Mutating a nanobody against bacterial L-rhamnose mutarotase

The starting design was a nanobody (VHH) modelled against bacterial L-rhamnose mutarotase, with all three CDR loops resting on a patch of strands and loops. All structures and outcomes here were computed, not measured, and binding was predicted from a model's assessment of the interface.

Target sequence: MLRKAFVMQVYPDCHETYQQRHSPVWPELEQTLKAHGAHHYSIYLDEQRSLLFACVEIESEERWEAIAQTEICQRWWASMRELMPSNADNSPVSQPLKPVFYLE

Starting nanobody: QVQLQESGGGLVQPGGSLRLSCAASGTGALVLNMGWYRQAPGKERELVASILLNDKTKYAESVEGRFTISRDNVKNTLYLQMNSLKPEDTAMYYCRDLVTRSWGQGTQVTVSS

Predicted starting complex, target first:
Amino acid sequence: MLRKAFVMQVYPDCHETYQQRHSPVWPELEQTLKAHGAHHYSIYLDEQRSLLFACVEIESEERWEAIAQTEICQRWWASMRELMPSNADNSPVSQPLKPVFYLE
Amino acid sequence: QVQLQESGGGLVQPGGSLRLSCAASGTGALVLNMGWYRQAPGKERELVASILLNDKTKYAESVEGRFTISRDNVKNTLYLQMNSLKPEDTAMYYCRDLVTRSWGQGTQVTVSS
């Protein structure tokens, strides 16, 4: 298992909508994430700074990266584009974080 | 509430250089997803350069190669280095936080002989 963490931002007036759209995410997206080996995927919001901190455990980088090529992920990104800074392919602008501590 | 304050504008001859600064202050102020815009008299504001939280940058075609956007996260300050200035670059320059959509008050850049 590899652990990944990354930071994103969400627009300040979109905090509630962001949360609602993850309560729950689309069933096909959930299924796709699990099928590609994603586990313990959590996202935390710093409301004051409009920062999102995401953590996920993945079985492999290759399978994780393959999620981006799925139609369901591309549809999800397009639907979320209006809520947050996004790249040309609609994926969220994100920055990987350096791991510094983990306790089982 | 984030507040943005630009500085560093002024009068400069064609071919000269200026460095603009934008200081961010207030609770939760950060310079992560930021842009520089400019507005010439009678025209709409246009994006000049942007820098995203992952350090990706984008430039208007008219300034690419001459302008450089950067930031200092310790000082919460955004910069625009403007080289090889032309009369067409004359405008009021604004910084913008692309997430909060806050604007600064602007700093005037005038390029004239």
């Amino acid at each position: 298992m590899l652990r990944k963490a990354f930071v994103m931002q969400v627009y300040p007036d979109c905090h509630e909508t962001y949360q609602q759209r993850h309560s729950p995410v689309w069933p096909e997206l959930e299924q796709t994430l699990k099928a590609h080996g994603a586990h313990h995927y959590s996202i935390y919001l710093d409301e004051q700074r409009s920062l999102l901190f995401a953590c996920v455990e993945i079985e492999s980088e290759e399978r994780w990266e393959a999620i981006a090529q799925t139609e369901i992920c591309q549809r999800w990104w397009a639907s979320m584009r209006e809520l947050m800074p996004s790249n040309a392919d609609n994926s969220p602008v994100s920055q990987p974080l350096k791991p510094v501590f983990y306790l089982e | 509430q984030v507040q943005l304050q630009e500085s560093g504008g002024g009068l400069v001859q064609p071919g000269g250089s200026l460095r603009l600064s934008c200081a961010a202050s207030g609770t939760g102020a950060l310079v992560l997803n930021m842009g520089w815009y400019r507005q010439a008299p009678g025209k709409e504001r246009e994006l000049v350069a942007s820098i995203l939280l992952n350090d990706k940058t984008k430039y208007a075609e008219s300034v690419e190669g001459r302008f450089t956007i950067s930031r200092d996260n310790v000082k919460n300050t955004l910069y625009l280095q403007m080289n090889s200035l032309k009369p067409e670059d004359t405008a009021m320059y604004y910084c913008r936080d692309l997430v909060t959509r806050s604007w600064g008050q602007g700093t005037q850049v005038t390029v004239s002989s």

Residues are numbered sequentially along each chain, not by an antibody scheme. In CDR1, Thr27 lay against target Gln48, Leu30 against target Arg49 and Leu51, and Asn33 hydrogen-bonded to target Gln9. In CDR2, Leu52 met target Val93, while Leu53 covered target Val7, Met8, Val93 and Gln95. In CDR3, Val99 sat among target Gln9, Tyr11, Pro12 and Pro85, Thr100 touched target Pro12, and Arg101 formed a salt bridge with target Asp13. This was the first baseline, meaning the best design so far, from which each new design was made.

The first design carried G28Q, and predicted binding was essentially unchanged. Gly28 in CDR1 had only grazed target Gln48 and Arg49. Glutamine rested against both, but Thr27 lost target Gln48 and Leu53 lost target Val93, so gains and losses may have cancelled. The baseline stayed.

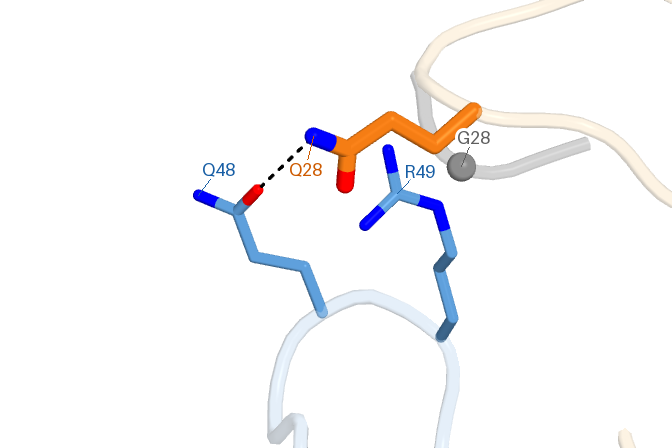
G28Q beside target Gln48 and Arg49, with the old side chain in gray, the new one in orange and target residues in blue. Throughout, dashed lines are the polar contacts of just the one model drawn; the discussion ignores those that don't recur across predictions.

G28Y with N33Y improved predicted binding. Tyr28 lay against target Gln48 and Arg49, and position 33 traded its hydrogen bond to target Gln9 for contact with target Pro85, a ring that often suits aromatic partners. Leu53 gained target Gln9 but lost target Val93, while Thr27 left target Gln48 and Val99 left target Pro85. Either tyrosine could account for the gain, and both entered the baseline.

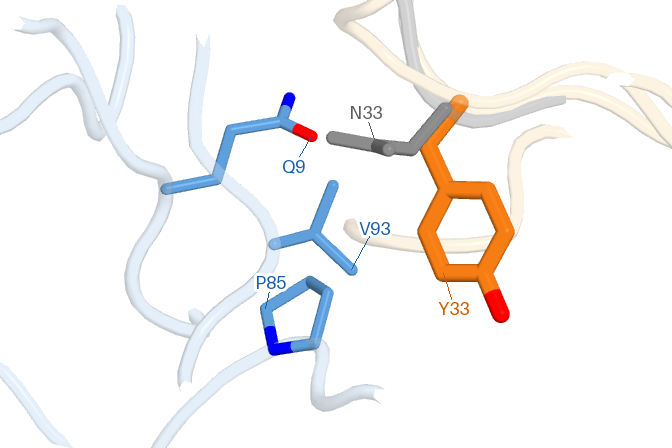
N33Y with target Gln9, Pro85 and Val93.

Predicted affinity was much lower with Y33K and L53K. Tyr33 had covered target Pro85, and Leu53 target Val7, Met8, Gln9 and Gln95, but the mutant could not be placed reliably. Burying charges on these partly nonpolar surfaces was probably costly. Neither lysine was kept.

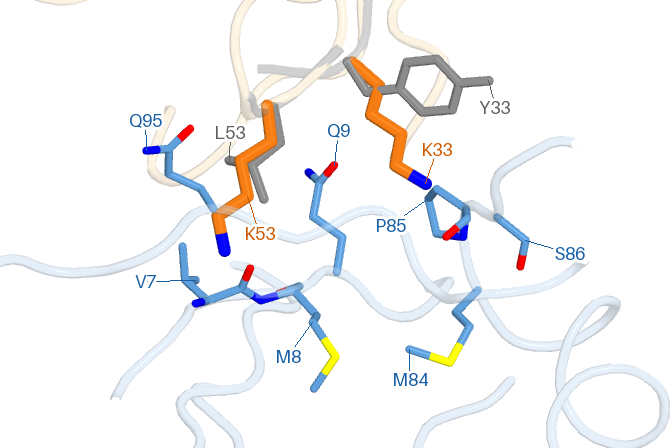
L53K and Y33K laid onto the baseline pose, with target Val7, Met8, Gln9, Pro85 and Gln95.

Y28E and N54Q together greatly reduced predicted binding and were dropped. No dependable complex emerged. Glutamate might have paired with target Arg49, but it removed the ring lying against that residue and target Gln48. Asn54 in CDR2 had only brushed target Val93, Ser94 and Gln95, though lengthening it may also have contributed.

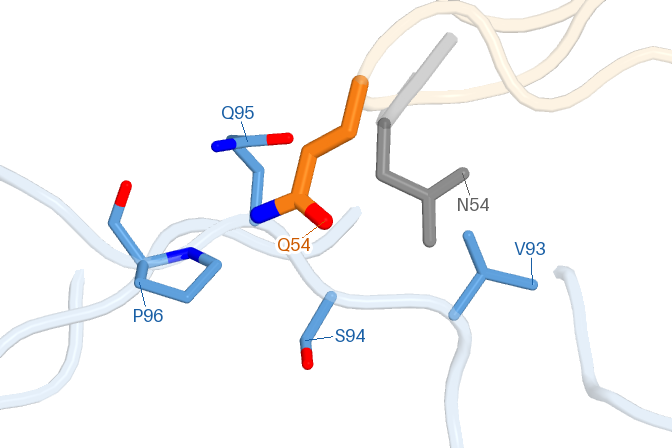
N54Q laid onto the baseline pose, near target Val93, Ser94, Gln95 and Pro96.

Y28I alone lowered predicted affinity. Isoleucine still contacted target Gln48 and Arg49, so the contacts did not explain the loss. A flat ring with a polar tip may suit those long polar side chains better than a branched hydrocarbon. Tyr28 stayed.

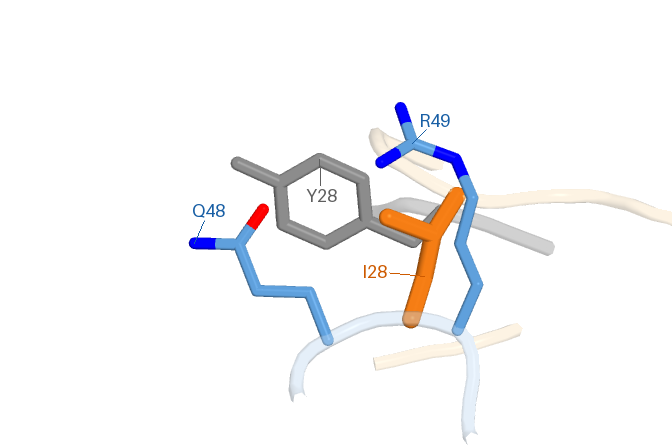
Y28I beside target Gln48 and Arg49.

The design with L53S and R101N had sharply reduced predicted binding. Its placement was uncertain, but serine would offer little of leucine's coverage of target Val7, Met8, Gln9 and Gln95, and asparagine could not keep the salt bridge to target Asp13. The two effects could not be separated, and the baseline held.

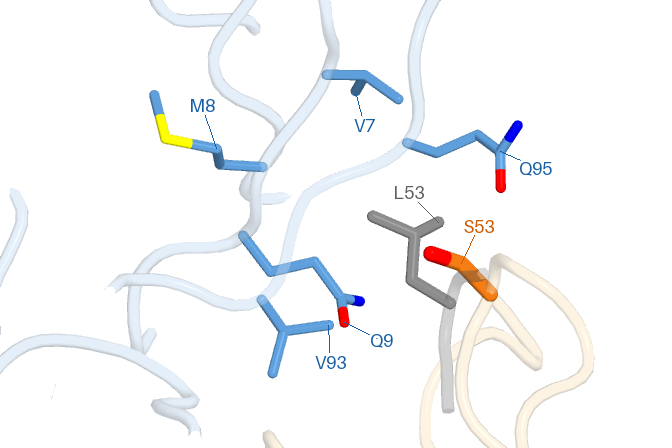
L53S laid onto the baseline pose, with target Val7, Met8, Gln9, Val93 and Gln95.

With L52R and T100I, predicted affinity was higher. Arg52 kept leucine's contact with target Val93 and added a hydrogen bond to the backbone of target Ser86, as its long stem and polar tip allow. Ile100, like threonine in the baseline, only skimmed target Pro12. Val99 lost that proline, and Arg101 exchanged its salt bridge for contact with target Tyr11. The new hydrogen bond was a plausible cause, though it was not isolated. Both mutations joined the baseline.

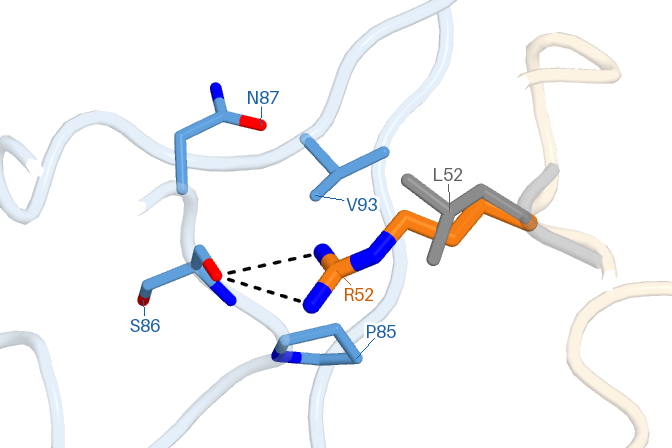
L52R with target Pro85, Ser86, Asn87 and Val93.

Combining Y33E and R52H reduced predicted binding by a wide margin. The model found no convincing arrangement. Glutamate put a charge where tyrosine had covered target Pro85, and histidine was perhaps too short to reach the backbone of target Ser86. Both were discarded.

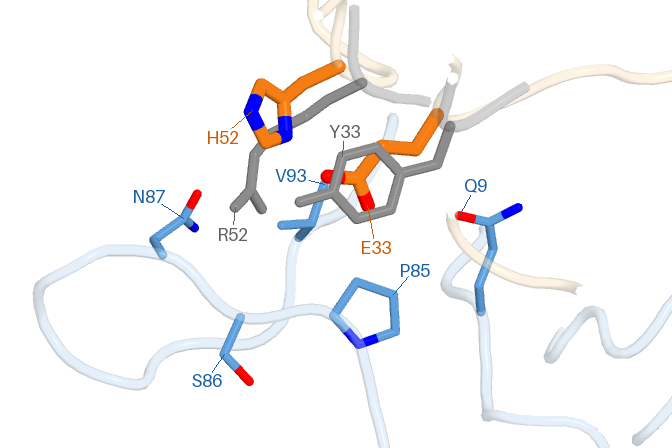
R52H and Y33E with target Gln9, Pro85, Ser86, Asn87 and Val93.

L32N plus I100K gave far lower predicted affinity and no reliable placement. Leu32 had made only glancing contact with target Gln9 and Leu51, and Ile100 with target Pro12, so lost contacts explained little. Leu32 may support the shape of CDR1, or the lysine may have been poorly accommodated. The baseline was retained.

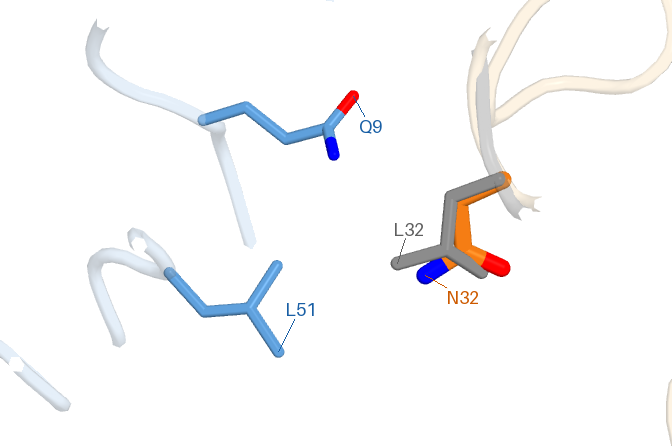
L32N near target Gln9 and Leu51.

Next came L30F and V99F, which strongly reduced predicted binding. Leu30 had rested on target Arg49, and Val99 on target Gln9 and Tyr11. The new contacts could not be assigned with confidence, but one or both rigid rings may have been too bulky. Neither was carried forward.

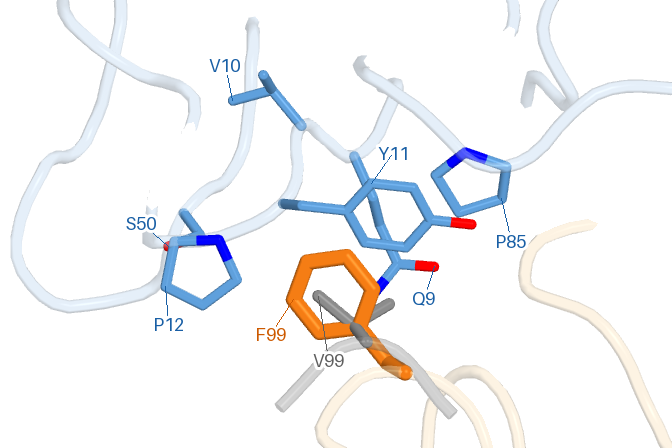
V99F among target Gln9, Val10, Tyr11, Pro12, Ser50 and Pro85.

The single mutation L98A left predicted affinity much lower and the binding mode unresolved. Leu98 had scarcely reached target Tyr11, so direct contact did not account for the drop. It may instead brace CDR3 and position its neighbour at 99. Leucine stayed.

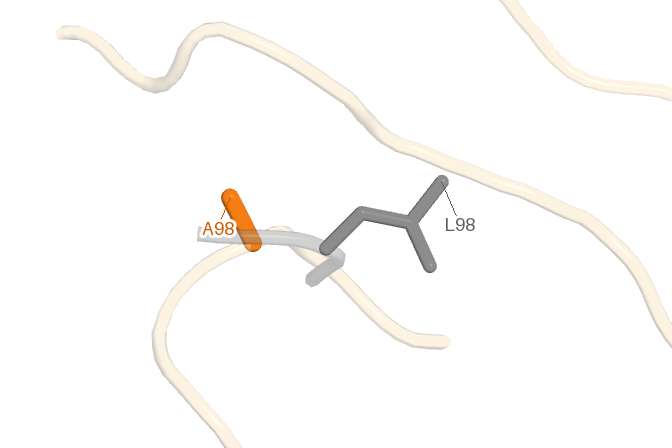
L98A laid onto the baseline pose, with no target residue close enough to be drawn.

Predicted binding was reduced by L30V with the reversion Y33N. The shorter Val30 kept only marginal contact with target Arg49. Asn33 recovered its hydrogen bond to target Gln9 in place of tyrosine's contact with target Pro85, which Val99 now reached. Arg52 lost its bond to target Ser86, and Leu53 gave up target Met8 and Gln9 for Val93. The restored contacts apparently did not repay these losses, and the baseline stood.

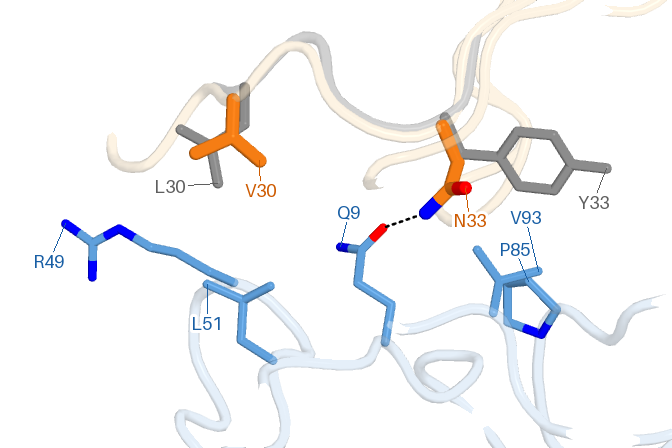
Y33N and L30V with target Gln9, Arg49, Leu51, Pro85 and Val93.

Y28W and N54I made predicted affinity far lower, with no trustworthy complex to inspect. Tryptophan may have been too large for tyrosine's place against target Gln48 and Arg49. Alternatively, isoleucine may have disturbed CDR2 where Asn54 now met target Gln95. Both were set aside.

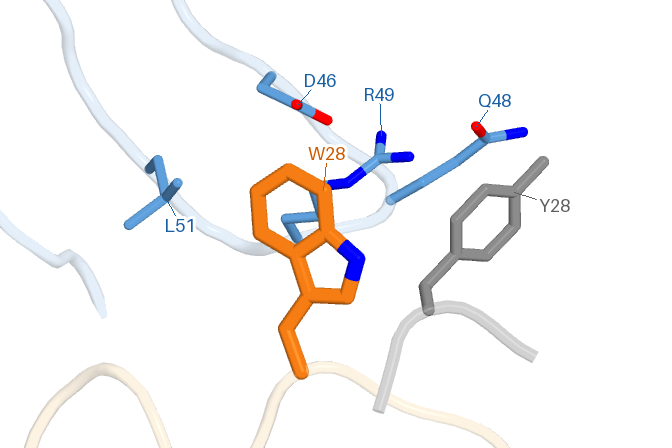
Y28W laid onto the baseline pose, near target Asp46, Gln48, Arg49 and Leu51.

Pairing L98I with R101F greatly reduced predicted binding. Arg101 had lain against target Tyr11, with Leu98 at the fringe of the same ring, and the mutant had no well-defined position. The result fitted the sensitivity seen with L98A, although phenylalanine could also have been responsible. Neither was adopted.

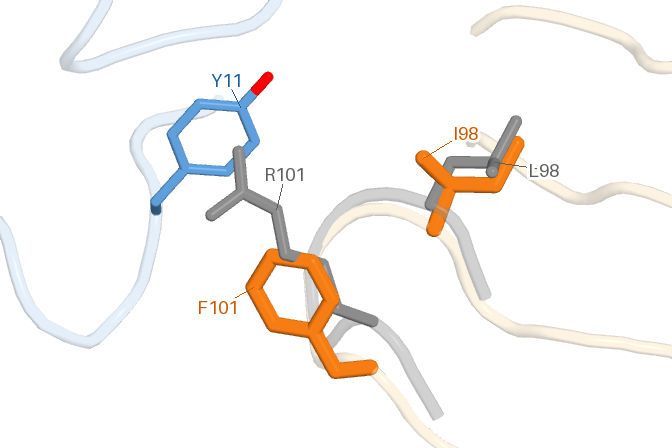
R101F and L98I with target Tyr11.

With Y28F alone, predicted affinity was much lower. Phenylalanine still lay against target Gln48 and Arg49, and only the hydroxyl was missing, which suggested a polar role for that group. The contacts did not show why this cost more than Y28I had on the earlier baseline. Tyrosine was kept.

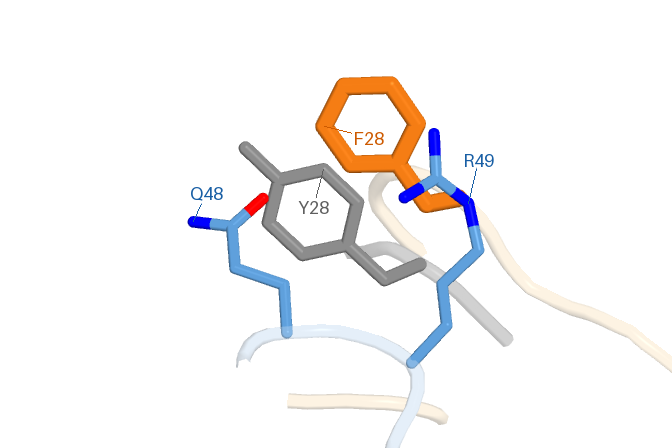
Y28F beside target Gln48 and Arg49.

Y28R together with Y33L severely reduced predicted binding, and the nanobody's placement became uncertain. Arginine would bring a positive charge near target Arg49, while leucine removed the aromatic face from target Pro85. Either could have hurt, and both tyrosines remained.

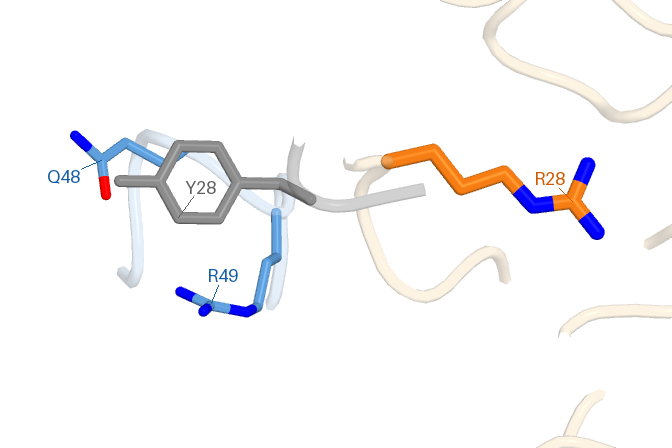
Y28R laid onto the baseline pose, beside target Gln48 and Arg49.

V99M on its own improved predicted binding. Methionine kept valine's contacts with target Gln9 and Tyr11 and also reached target Pro85, although Arg101 lost target Tyr11. A longer, flexible side chain seemed to span this site better. Met99 entered the baseline.

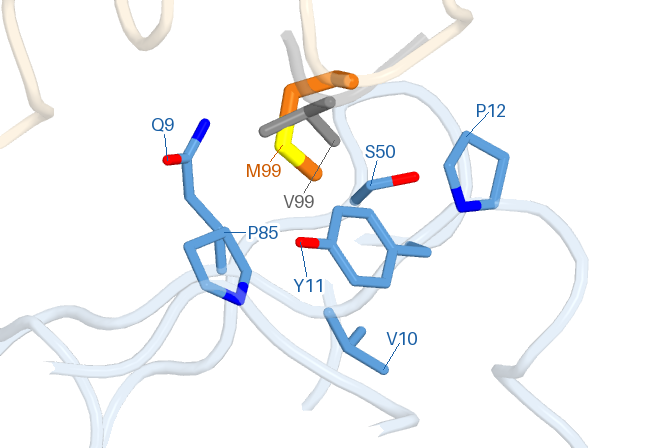
V99M among target Gln9, Val10, Tyr11, Pro12, Ser50 and Pro85.

For Y28I with M99I, predicted affinity was far lower. In this baseline Tyr28 hydrogen-bonded to target Gln48 and lay against both it and target Arg49, whereas Ile28 kept only nonbonded contact with the glutamine. Ile99 retained methionine's partners and added target Pro12, while Asn54 lost a contact with target Val93. The earlier Y28I result pointed to position 28, but branching at 99 may have added to the loss. Neither was kept.

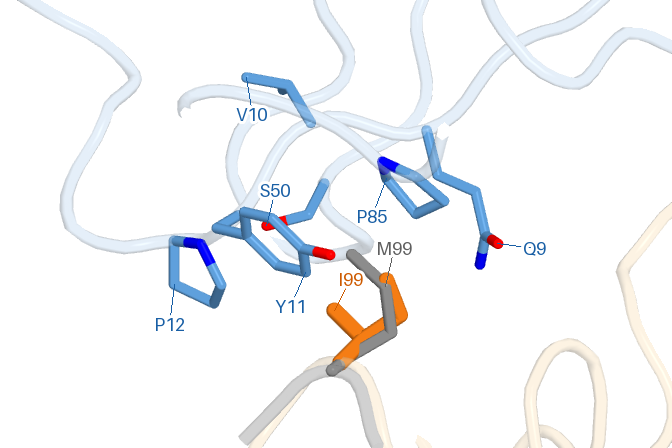
M99I among target Gln9, Val10, Tyr11, Pro12, Ser50 and Pro85.

The best design overall carried G28Y, N33Y, L52R, V99M and T100I. Its predicted binding was greatly improved over the start, and its interface was modelled with confidence.

Final nanobody: QVQLQESGGGLVQPGGSLRLSCAASGTYALVLYMGWYRQAPGKERELVASIRLNDKTKYAESVEGRFTISRDNVKNTLYLQMNSLKPEDTAMYYCRDLMIRSWGQGTQVTVSS

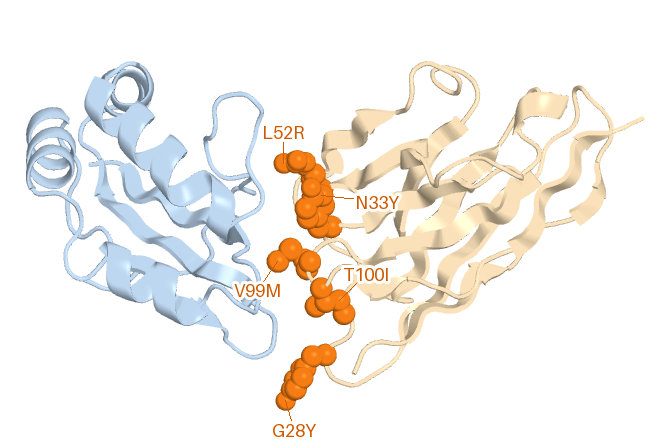
The whole final complex, with the target in pale blue, the nanobody in pale orange and side chains that differ from the start as orange spheres.

Against this target, the predictions favored side chains that combine nonpolar surface with a well-placed polar tip or flexible reach. The clearest evidence, from single mutations, was for tyrosine at binder position 28, covering target Gln48 and Arg49 and hydrogen-bonding to the former; methionine at 99, spanning target Gln9, Tyr11 and Pro85; and leucine at 98, probably as loop support. Paired mutations gave less direct support for tyrosine at 33 over target Pro85, arginine at 52 reaching target Val93 and the Ser86 backbone, leucine at 53 over target Val7, Met8, Gln9 and Gln95, and leucine at 30 against target Arg49. Binder Asn54 added contact with target Val93. Ile100 had no demonstrated benefit of its own, and the salt bridge to target Asp13 was dispensable.

The predictions disfavored removing the hydroxyl at 28 or shortening Leu98. With the caution that these came in pairs, they also disfavored charges at 28, 33 or 53, larger rings at 28, 30 or 99, and shorter side chains at 30, 52 or 53. Little contact with the target did not make a position safe to mutate.